Designing a minibinder for nucleoid-associated protein COA45_06615 from Pseudomonadota

Target sequence: MNFQKMMKQAQEMQFKLQEVQEKLKDIEVTAESGGGLVKVRMSCSGKVLHIDIDDSLLASDKETLEDLITAAMNNANDTKEERIKSETKSLMEGLDLPAGMGG

Starting binder: HGLSREERREREREIVREKLEQVEELVEDFKRFVERYGRKNPDFAFLYRDFLKSQLRRVPEIIREDHGIELNEEALEVLDRFIEELDEAVRGL

Backbone model:
Amino acid sequence: MNFQKMMKQAQEMQFKLQEVQEKLKDIEVTAESGGGLVKVRMSCSGKVLHIDIDDSLLASDKETLEDLITAAMNNANDTKEERIKSETKSLMEGLDLPAGMGG
Amino acid sequence: HGLSREERREREREIVREKLEQVEELVEDFKRFVERYGRKNPDFAFLYRDFLKSQLRRVPEIIREDHGIELNEEALEVLDRFIEELDEAVRGL
């Protein structure tokens, strides 16, 4: 019946969202700045997992290092947000959404 | 011993109560989801909130189609309160 279908779809969405939410810790993104002189690896849960700084940058002034780290971190955050949006969109396409989509 | 007209109306009220209790459980499950995951990923909470609101707004039509029952004002107010609870659950995010 239509009510039980509604309930099942709501429960399925909850399970899928929980599943994706738990997987975000295991989904990693990378980003860089300065043509690769600073590389950042970040989980989609928001944890910075690693920062790699090229040895040549350690001889640079402090402001250059700080600027490139900042840029790499912002790029990593942007990539993370794009990945989460992609995972969310894939989730929504995998659900057969009834009221908003089917009428 | 057949069912009186008043007993049939009471049976219809029980059907509505059962359906609204199931909706209430969805709302409580949503609140638990928001408590556990909402701060880490507010966009999921907002998406889930929007989805549930769209479903709850259709409940009167669905019950009418499934059972031939029109919800009274009291039941409609319960649904409106559930919809408000969904919005309130995400306001702190």

All structures and outcomes here are computed predictions, and none comes from an experiment.

1. Say we put Y48H into the binder, where Tyr48 in helix 2 lies against the target's Met13, Gln14 and Leu17 and hydrogen-bonds to Gln14 and the Ala10 backbone. Is that a predicted gain, a loss or no real change in binding? No real change, so the starting design stays the running best. Histidine loses the Ala10 bond but keeps the rest, suggesting that a smaller polar ring can do much the same job.

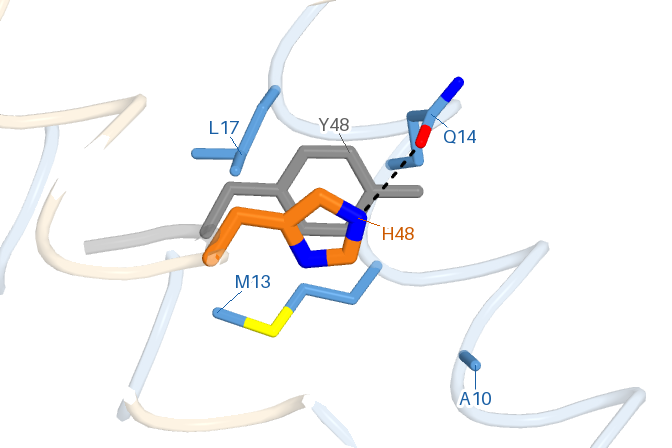
Y48H beside target Ala10, Met13, Gln14 and Leu17, with the old side chain gray, the new one orange and target residues blue. Dashes in these pictures mark polar contacts in a single prediction; the discussion ignores those that don't recur across predictions.

2. Is the F33Y, K40Q, N41Y variant predicted to be a stronger binder? In helix 1, Phe33 touches the target's Leu17 and Gln18, while Lys40 and the loop residue Asn41 only graze the area around its Gln21. Yes, stronger, and it becomes the running best. Tyr33 hydrogen-bonds to target Gln21, Gln40 bonds to the Ser45 backbone, and Tyr41 covers Gln21 and Leu24. Any of these additions could contribute.

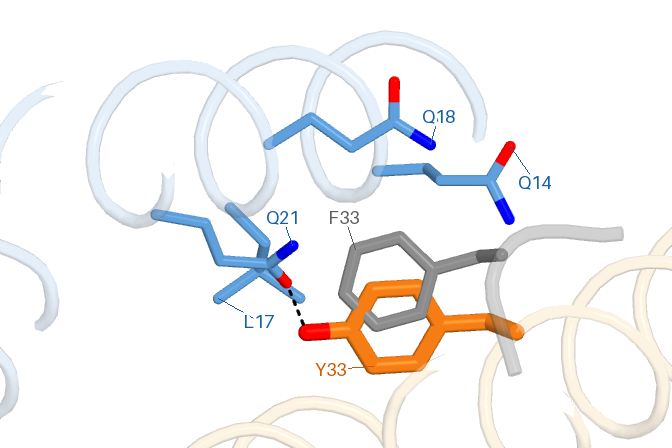
F33Y with target Gln14, Leu17, Gln18 and Gln21.

3. Does F51V, replacing a helix 2 ring that meets the target's Gln9, Ala10, Met13 and Leu97, reduce predicted affinity? No, affinity seems to increase, and Val51 is carried forward. Valine keeps only Met13 and Leu97, while the binder's Gln55 now reaches target Ala10 and its Tyr33 reaches Gln14. A smaller side chain may let the neighbouring helices settle together more comfortably.

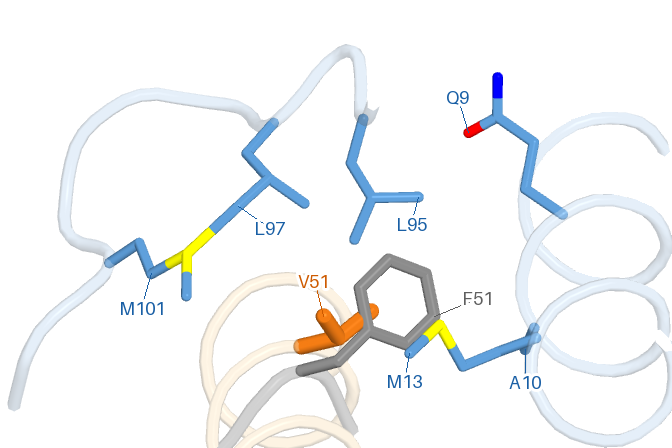
F51V with target Gln9, Ala10, Met13 and Leu97.

4. Say we introduce F44L and S54F in helix 2. Phe44 contacts the target's Leu17, Val20, Gln21, Leu24 and Thr88, and Ser54 touches its Met101. What happens to modelled binding? It gains, and both substitutions join the running best. Leu44 retains Leu17, Val20 and Thr88, while Phe54 spans Pro98 and Met101. The added nonpolar contact plausibly helps, but this round cannot separate the two changes.

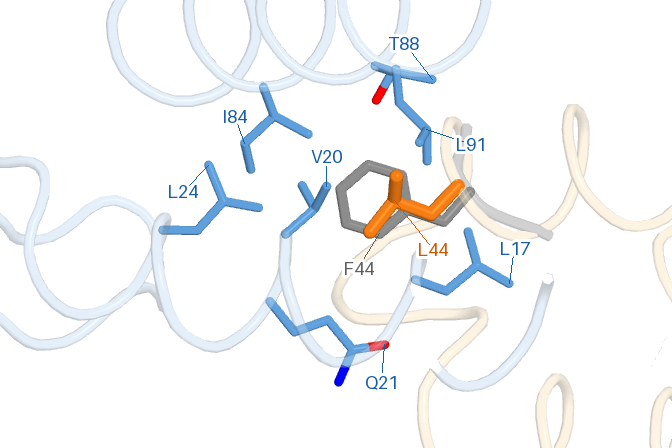
F44L with target Leu17, Val20, Gln21, Leu24 and Thr88.

5. Is the Y33H variant expected to bind more strongly? Tyr33 rests on the target's Leu17 and Gln21 and hydrogen-bonds to the latter. No, it is predicted to be weaker, and Tyr33 stays. Histidine touches only Leu17, probably because it is too short to reach Gln21. The binder's Asp43 also ends up near the like-charged target Glu81.

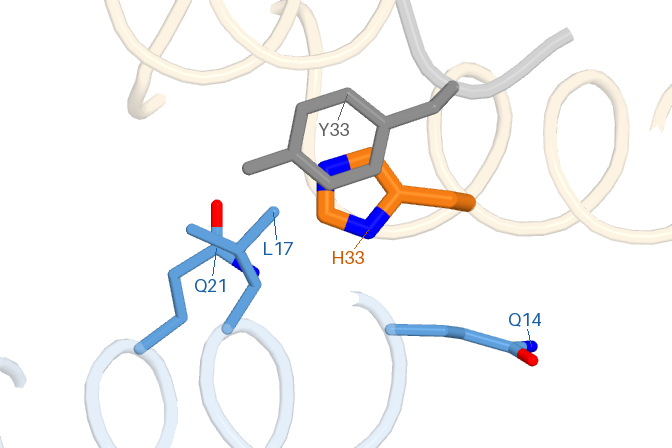
Y33H with target Gln14, Leu17 and Gln21.

6. Do L44P, I62L and D66E together lower predicted affinity? Leu44 sits on the target's Leu17, Val20 and Thr88, Ile62 on Asn2, Phe3 and Met6, and Asp66 touches Asn2 and bonds to the Phe3 backbone. Yes, affinity seems to fall sharply, and the running best stands. Leu62 and Glu66 preserve most contacts, but Pro44 leaves Leu17 and Val20, touching only Ile84 and Thr88. Proline, which can also strain a helix, is the likeliest cause, though it is not tested alone.

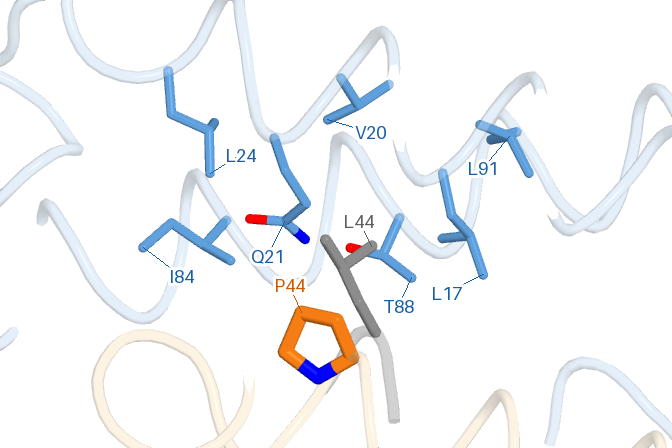
L44P with target Leu17, Val20, Ile84 and Thr88.

7. Suppose we make Y33K and F54A, replacing the rings on the target's Leu17 and Gln21 and on its Pro98 and Met101. Does computed binding gain, lose or hold? It takes a large loss, so neither is kept. Lys33 touches only target Gln14, and Ala54 hardly reaches Gly100 and Met101. Two separate patches lose their cover, and both may matter.

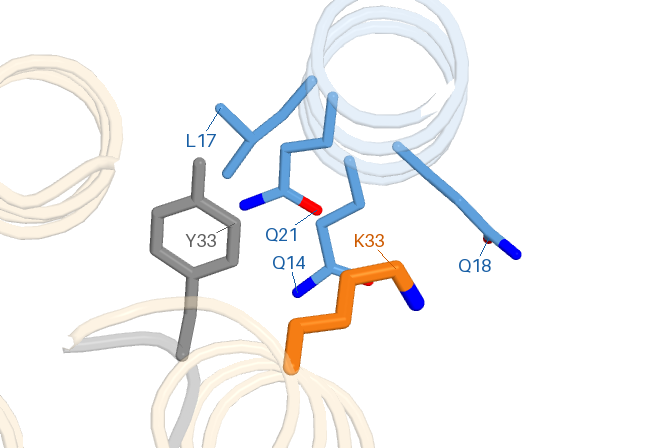
Y33K with target Gln14, Leu17, Gln18 and Gln21.

8. Is the Y48L variant a stronger binder in the model? Tyr48 still lies across the target's Met13, Gln14 and Leu17, with a hydrogen bond to Gln14. No, it is predicted to be far weaker and is dropped. Leucine touches the same three residues but cannot make the bond, and the binder's Gln40 loses its bond to target Ser45. Since histidine was tolerated earlier, this site seems to want a ring that can hydrogen-bond.

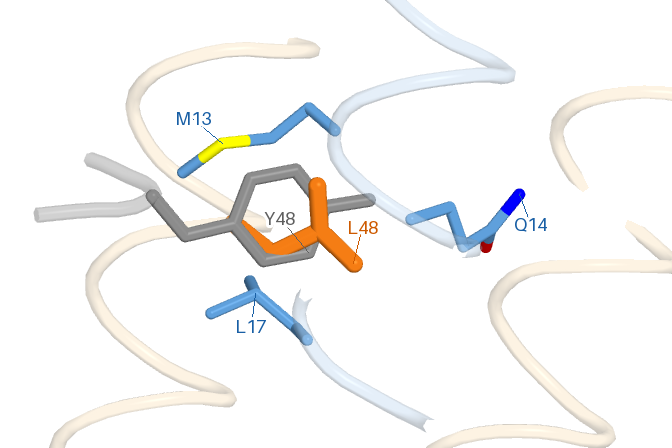
Y48L with target Met13, Gln14 and Leu17.

9. Does combining Y41S, D43Q and L47G reduce expected affinity? Tyr41 covers the target's Gln21, Leu24 and Ser45. Asp43 forms a salt bridge with its Lys85 and touches Thr88, and Leu47 nestles among Met13, Thr88, Leu91, Met92 and Leu95. Yes, affinity seems to drop steeply, and all three are discarded. Ser41 bonds to target Gln21, but the salt bridge is gone and Gly47 makes almost no contact. Emptying that hydrophobic pocket is probably costly, although the other changes may share the blame.

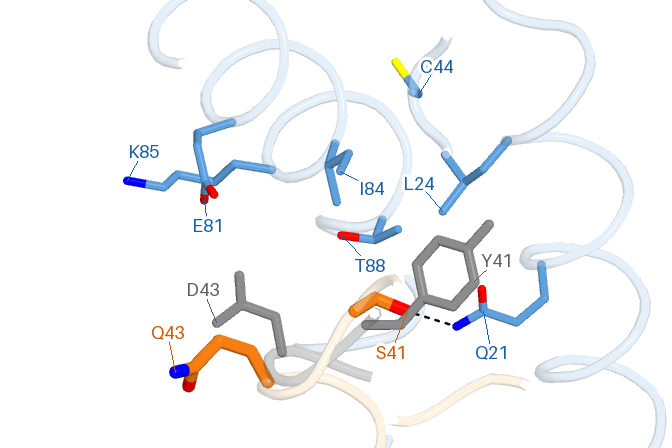
Y41S and D43Q with target Gln21, Leu24, Lys85 and Thr88.

10. Say we try L26M, D29M and L44Y. In helix 1, Leu26 touches the target's Met7 and Ala10, and Asp29 has a backbone hydrogen bond with Gln14, while Leu44 in helix 2 meets Leu17, Val20 and Thr88. Which way does predicted binding move? Far down, leaving the running best unchanged. Met26 keeps its partners, Met29 trades the bond for contact with Gln11 and Gln14, and Tyr44 adds Gln21 and a bond to Thr88. The binder's Leu47 loses target Thr88 and Leu91, so the bulky tyrosine may be crowding its neighbour.

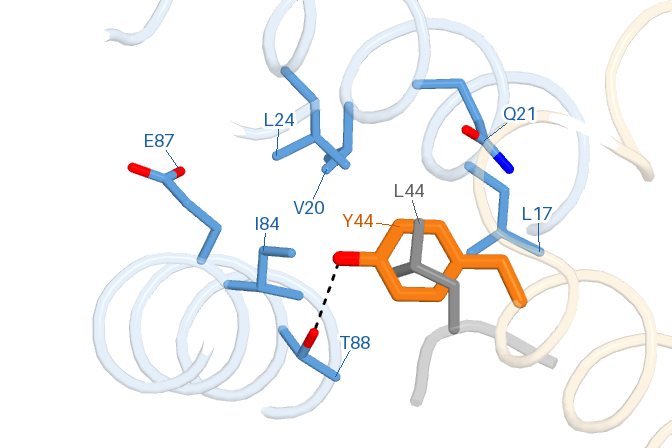
L44Y with target Leu17, Val20, Gln21 and Thr88.

11. Is the Y37E, D43E, Y48L variant predicted to bind better? Tyr37 leans on the target's Gln21, Asp43 pairs with its Lys85, and Tyr48 bonds to its Gln14. No, it is predicted to be weaker and is set aside. Glu37 hydrogen-bonds to Gln21, Glu43 switches to target Lys80 but approaches the negative Glu81, and Leu48 loses Met13 and the Gln14 bond. The setback is milder than with Y48L alone, so the glutamates may partly compensate.

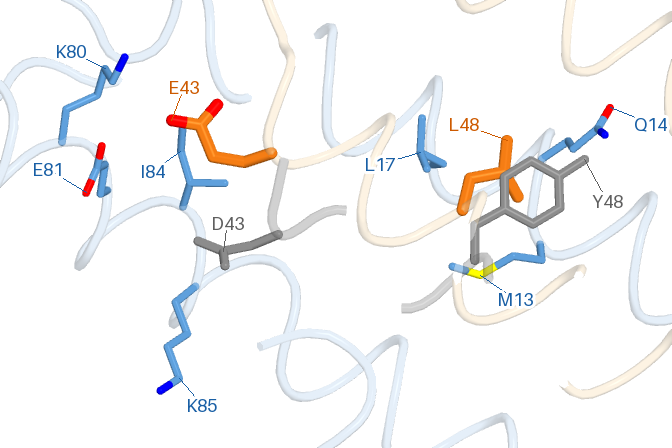
Y48L and D43E with target Met13, Gln14, Lys80, Glu81 and Lys85.

12. Do L47Y and Y48R reduce modelled affinity? Leu47 fills the pocket formed by the target's Met13, Thr88, Leu91, Met92 and Leu95, next to Tyr48 on Met13, Gln14 and Leu17. Yes, affinity seems to decrease greatly, and neither is adopted. Tyr47 leaves Thr88, Leu91 and Leu95 and bonds to the target's Pro98 backbone, while Arg48 makes no bond to Gln14. Both a poorer pocket fit and the missing bond could be responsible.

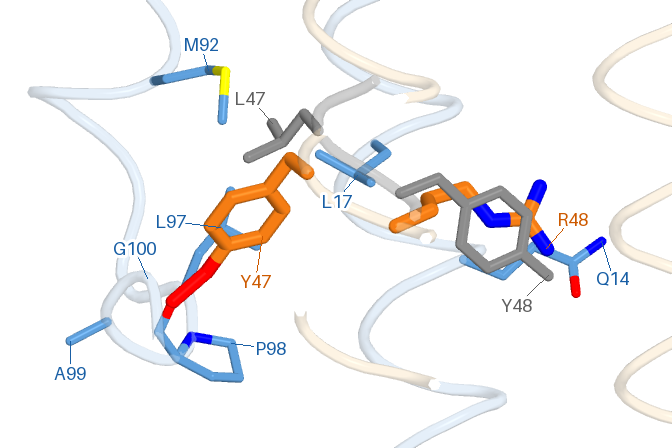
L47Y and Y48R with target Gln14, Leu17, Met92, Leu97 and Pro98.

13. Suppose the binder carries Y48K and I62V, altering its contacts with the target's Met13, Gln14 and Leu17 and with Asn2, Phe3 and Met6. Gain, loss or no real change in predicted binding? A loss, so the running best remains. Lys48 exchanges Met13 for Gln18 and bonds with Gln14 through backbone atoms, while Val62 exchanges Asn2 for Met1. A flexible chain may be a poor stand-in for the ring, but valine's share is unknown.

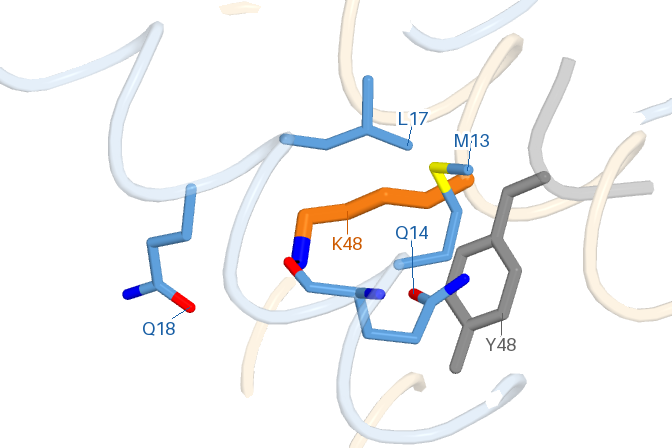
Y48K with target Met13, Gln14, Leu17 and Gln18.

14. Is the L26V variant computed to be a stronger binder, given that Leu26 rests on the target's Met7 and Ala10? No, it is computed to be much weaker, and Leu26 stays. Valine keeps Ala10 but loses Met7, and the binder's Gln55 slips off Ala10. The site probably needs leucine's reach, and valine is also less at home in a helix.

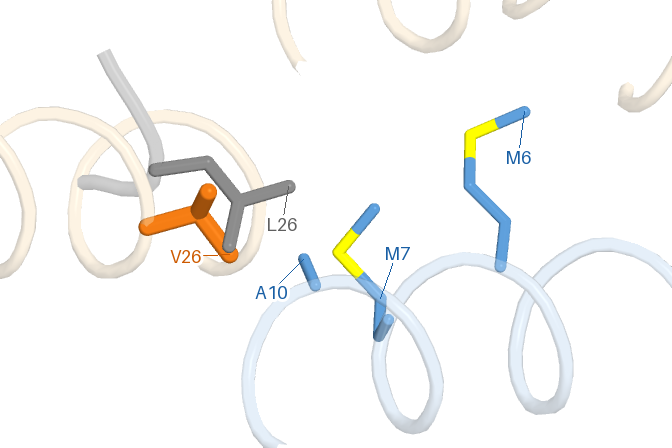
L26V with target Met6, Met7 and Ala10.

15. Do L26V, L47P and I62V together cut predicted affinity? Leu26 meets the target's Met7 and Ala10, Leu47 fills the pocket around its Met92, and Ile62 touches Asn2, Phe3 and Met6. Yes, affinity seems to fall a long way, and the variant is rejected. Val62 keeps its partners, but Val26 again loses Met7 and Pro47 retains only Met92. L26V alone gives a large drop, so any extra harm from proline is uncertain.

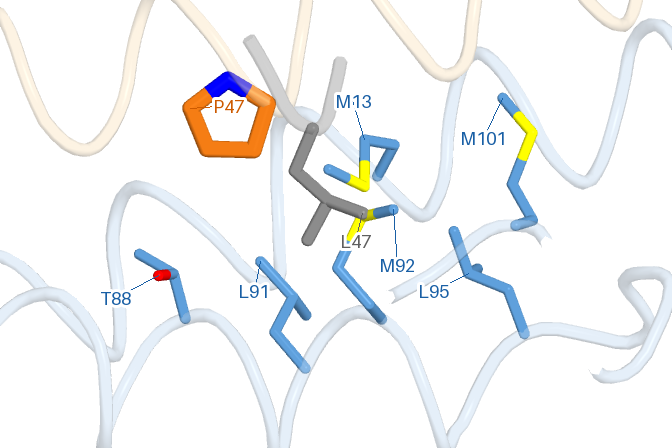
L47P with target Met13, Thr88, Leu91, Met92 and Leu95.

16. Say we make L47K, replacing the leucine among the target's Met13, Thr88, Leu91, Met92 and Leu95. Does expected binding rise, fall or hold steady? It falls, and Leu47 is retained. Lysine keeps Met92 and Leu95 and forms a salt bridge with target Asp96, but lets go of the rest. The charge pair apparently cannot repay the lost hydrophobic packing.

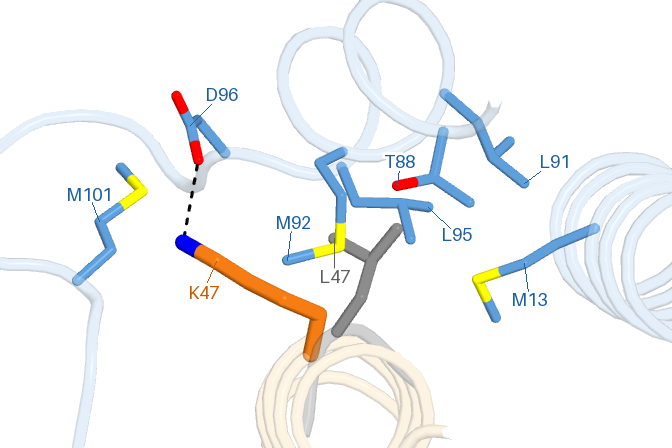
L47K with target Met13, Thr88, Leu91, Met92, Leu95 and Asp96.

17. Is the Y33F, L44R, F54Y variant predicted to be stronger? Tyr33 touches the target's Leu17 and bonds to Gln21, Leu44 meets Leu17, Val20 and Thr88, and Phe54 covers Pro98 and Met101. No, it is predicted to be far weaker and is not kept. Tyr54 preserves its contacts, but Phe33 and Arg44 each touch only Leu17. Losing the Gln21 bond and placing a charge on a nonpolar patch are both plausible causes.

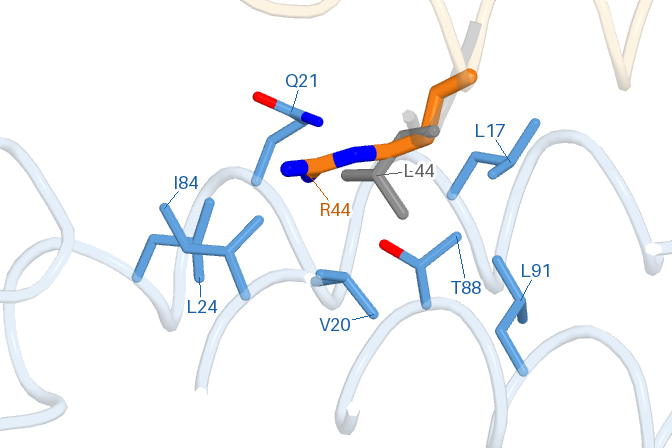
L44R with target Leu17, Val20 and Thr88.

18. Do Y37T, Q40H and Y41E reduce computed affinity? Tyr37 rests on the target's Gln21, Gln40 bonds to its Ser45 backbone, and Tyr41 covers Gln21, Leu24 and Ser45. Yes, affinity seems to decrease sharply, and the running best holds. Thr37 and His40 merely brush Gln21, while Glu41 keeps Gln21 and Leu24 but not Ser45. This end of the interface probably loosens, though no single substitution can be blamed.

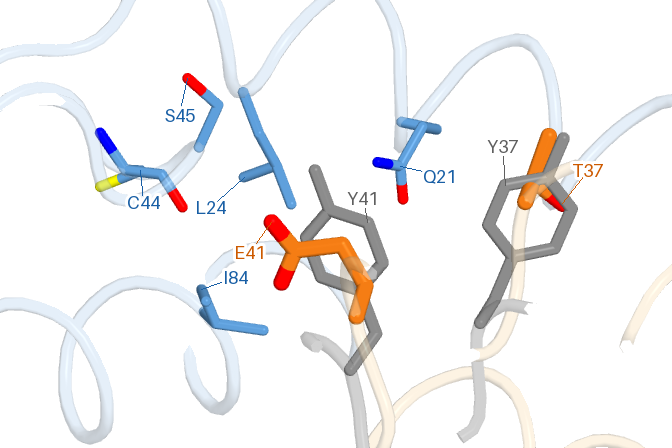
Y41E and Y37T with target Gln21, Leu24 and Ser45.

The best design overall comes from round 4 and carries F33Y, K40Q, N41Y, F44L, F51V and S54F. It is predicted to bind far better than the starting design, with a confidently modelled interface.

Final binder: HGLSREERREREREIVREKLEQVEELVEDFKRYVERYGRQYPDLAFLYRDVLKFQLRRVPEIIREDHGIELNEEALEVLDRFIEELDEAVRGL

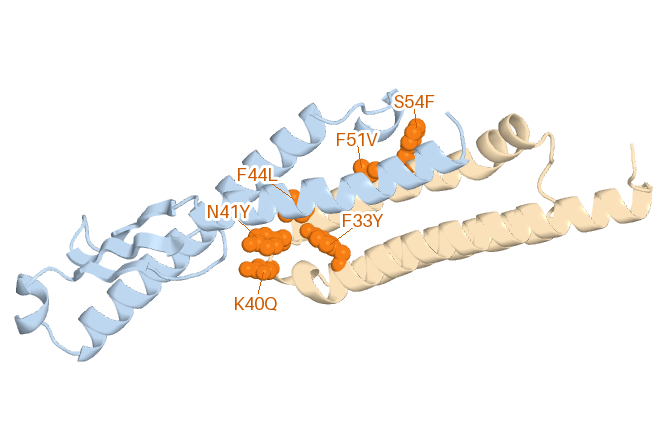
The whole final complex, with the target pale blue, the binder pale orange and side chains that differ from the start as orange spheres.

The predictions favor a binder with a closely fitted hydrophobic core. Leucine suits position 26 against the target's Met7 and Ala10, position 47 among its Met13, Thr88, Leu91, Met92 and Leu95, and position 44 against its Leu17, Val20 and Thr88. Valine does better than phenylalanine at 51, beside target Met13. Phe54 covers target Pro98 and Met101, although its benefit is never separated from that of Leu44.

Around that core, the predictions favor rings that also hydrogen-bond: Tyr33 to target Gln21, and Tyr48 to target Gln14, where histidine served about as well in the starting design. The binder's Gln40 and Tyr41 near target Ser45, its Asp43 opposite Lys85, and its Ile62 and Asp66 near Phe3 complete the interface, with less evidence for each individually.

The models argue against shortening binder positions 26 or 33, putting leucine at 48, or putting lysine at 47. Variants with proline, tyrosine or arginine at 44, or glycine, proline or tyrosine at 47, also fare badly, though always alongside other substitutions. On this target, a new hydrogen bond or salt bridge is not expected to make up for disturbed core packing.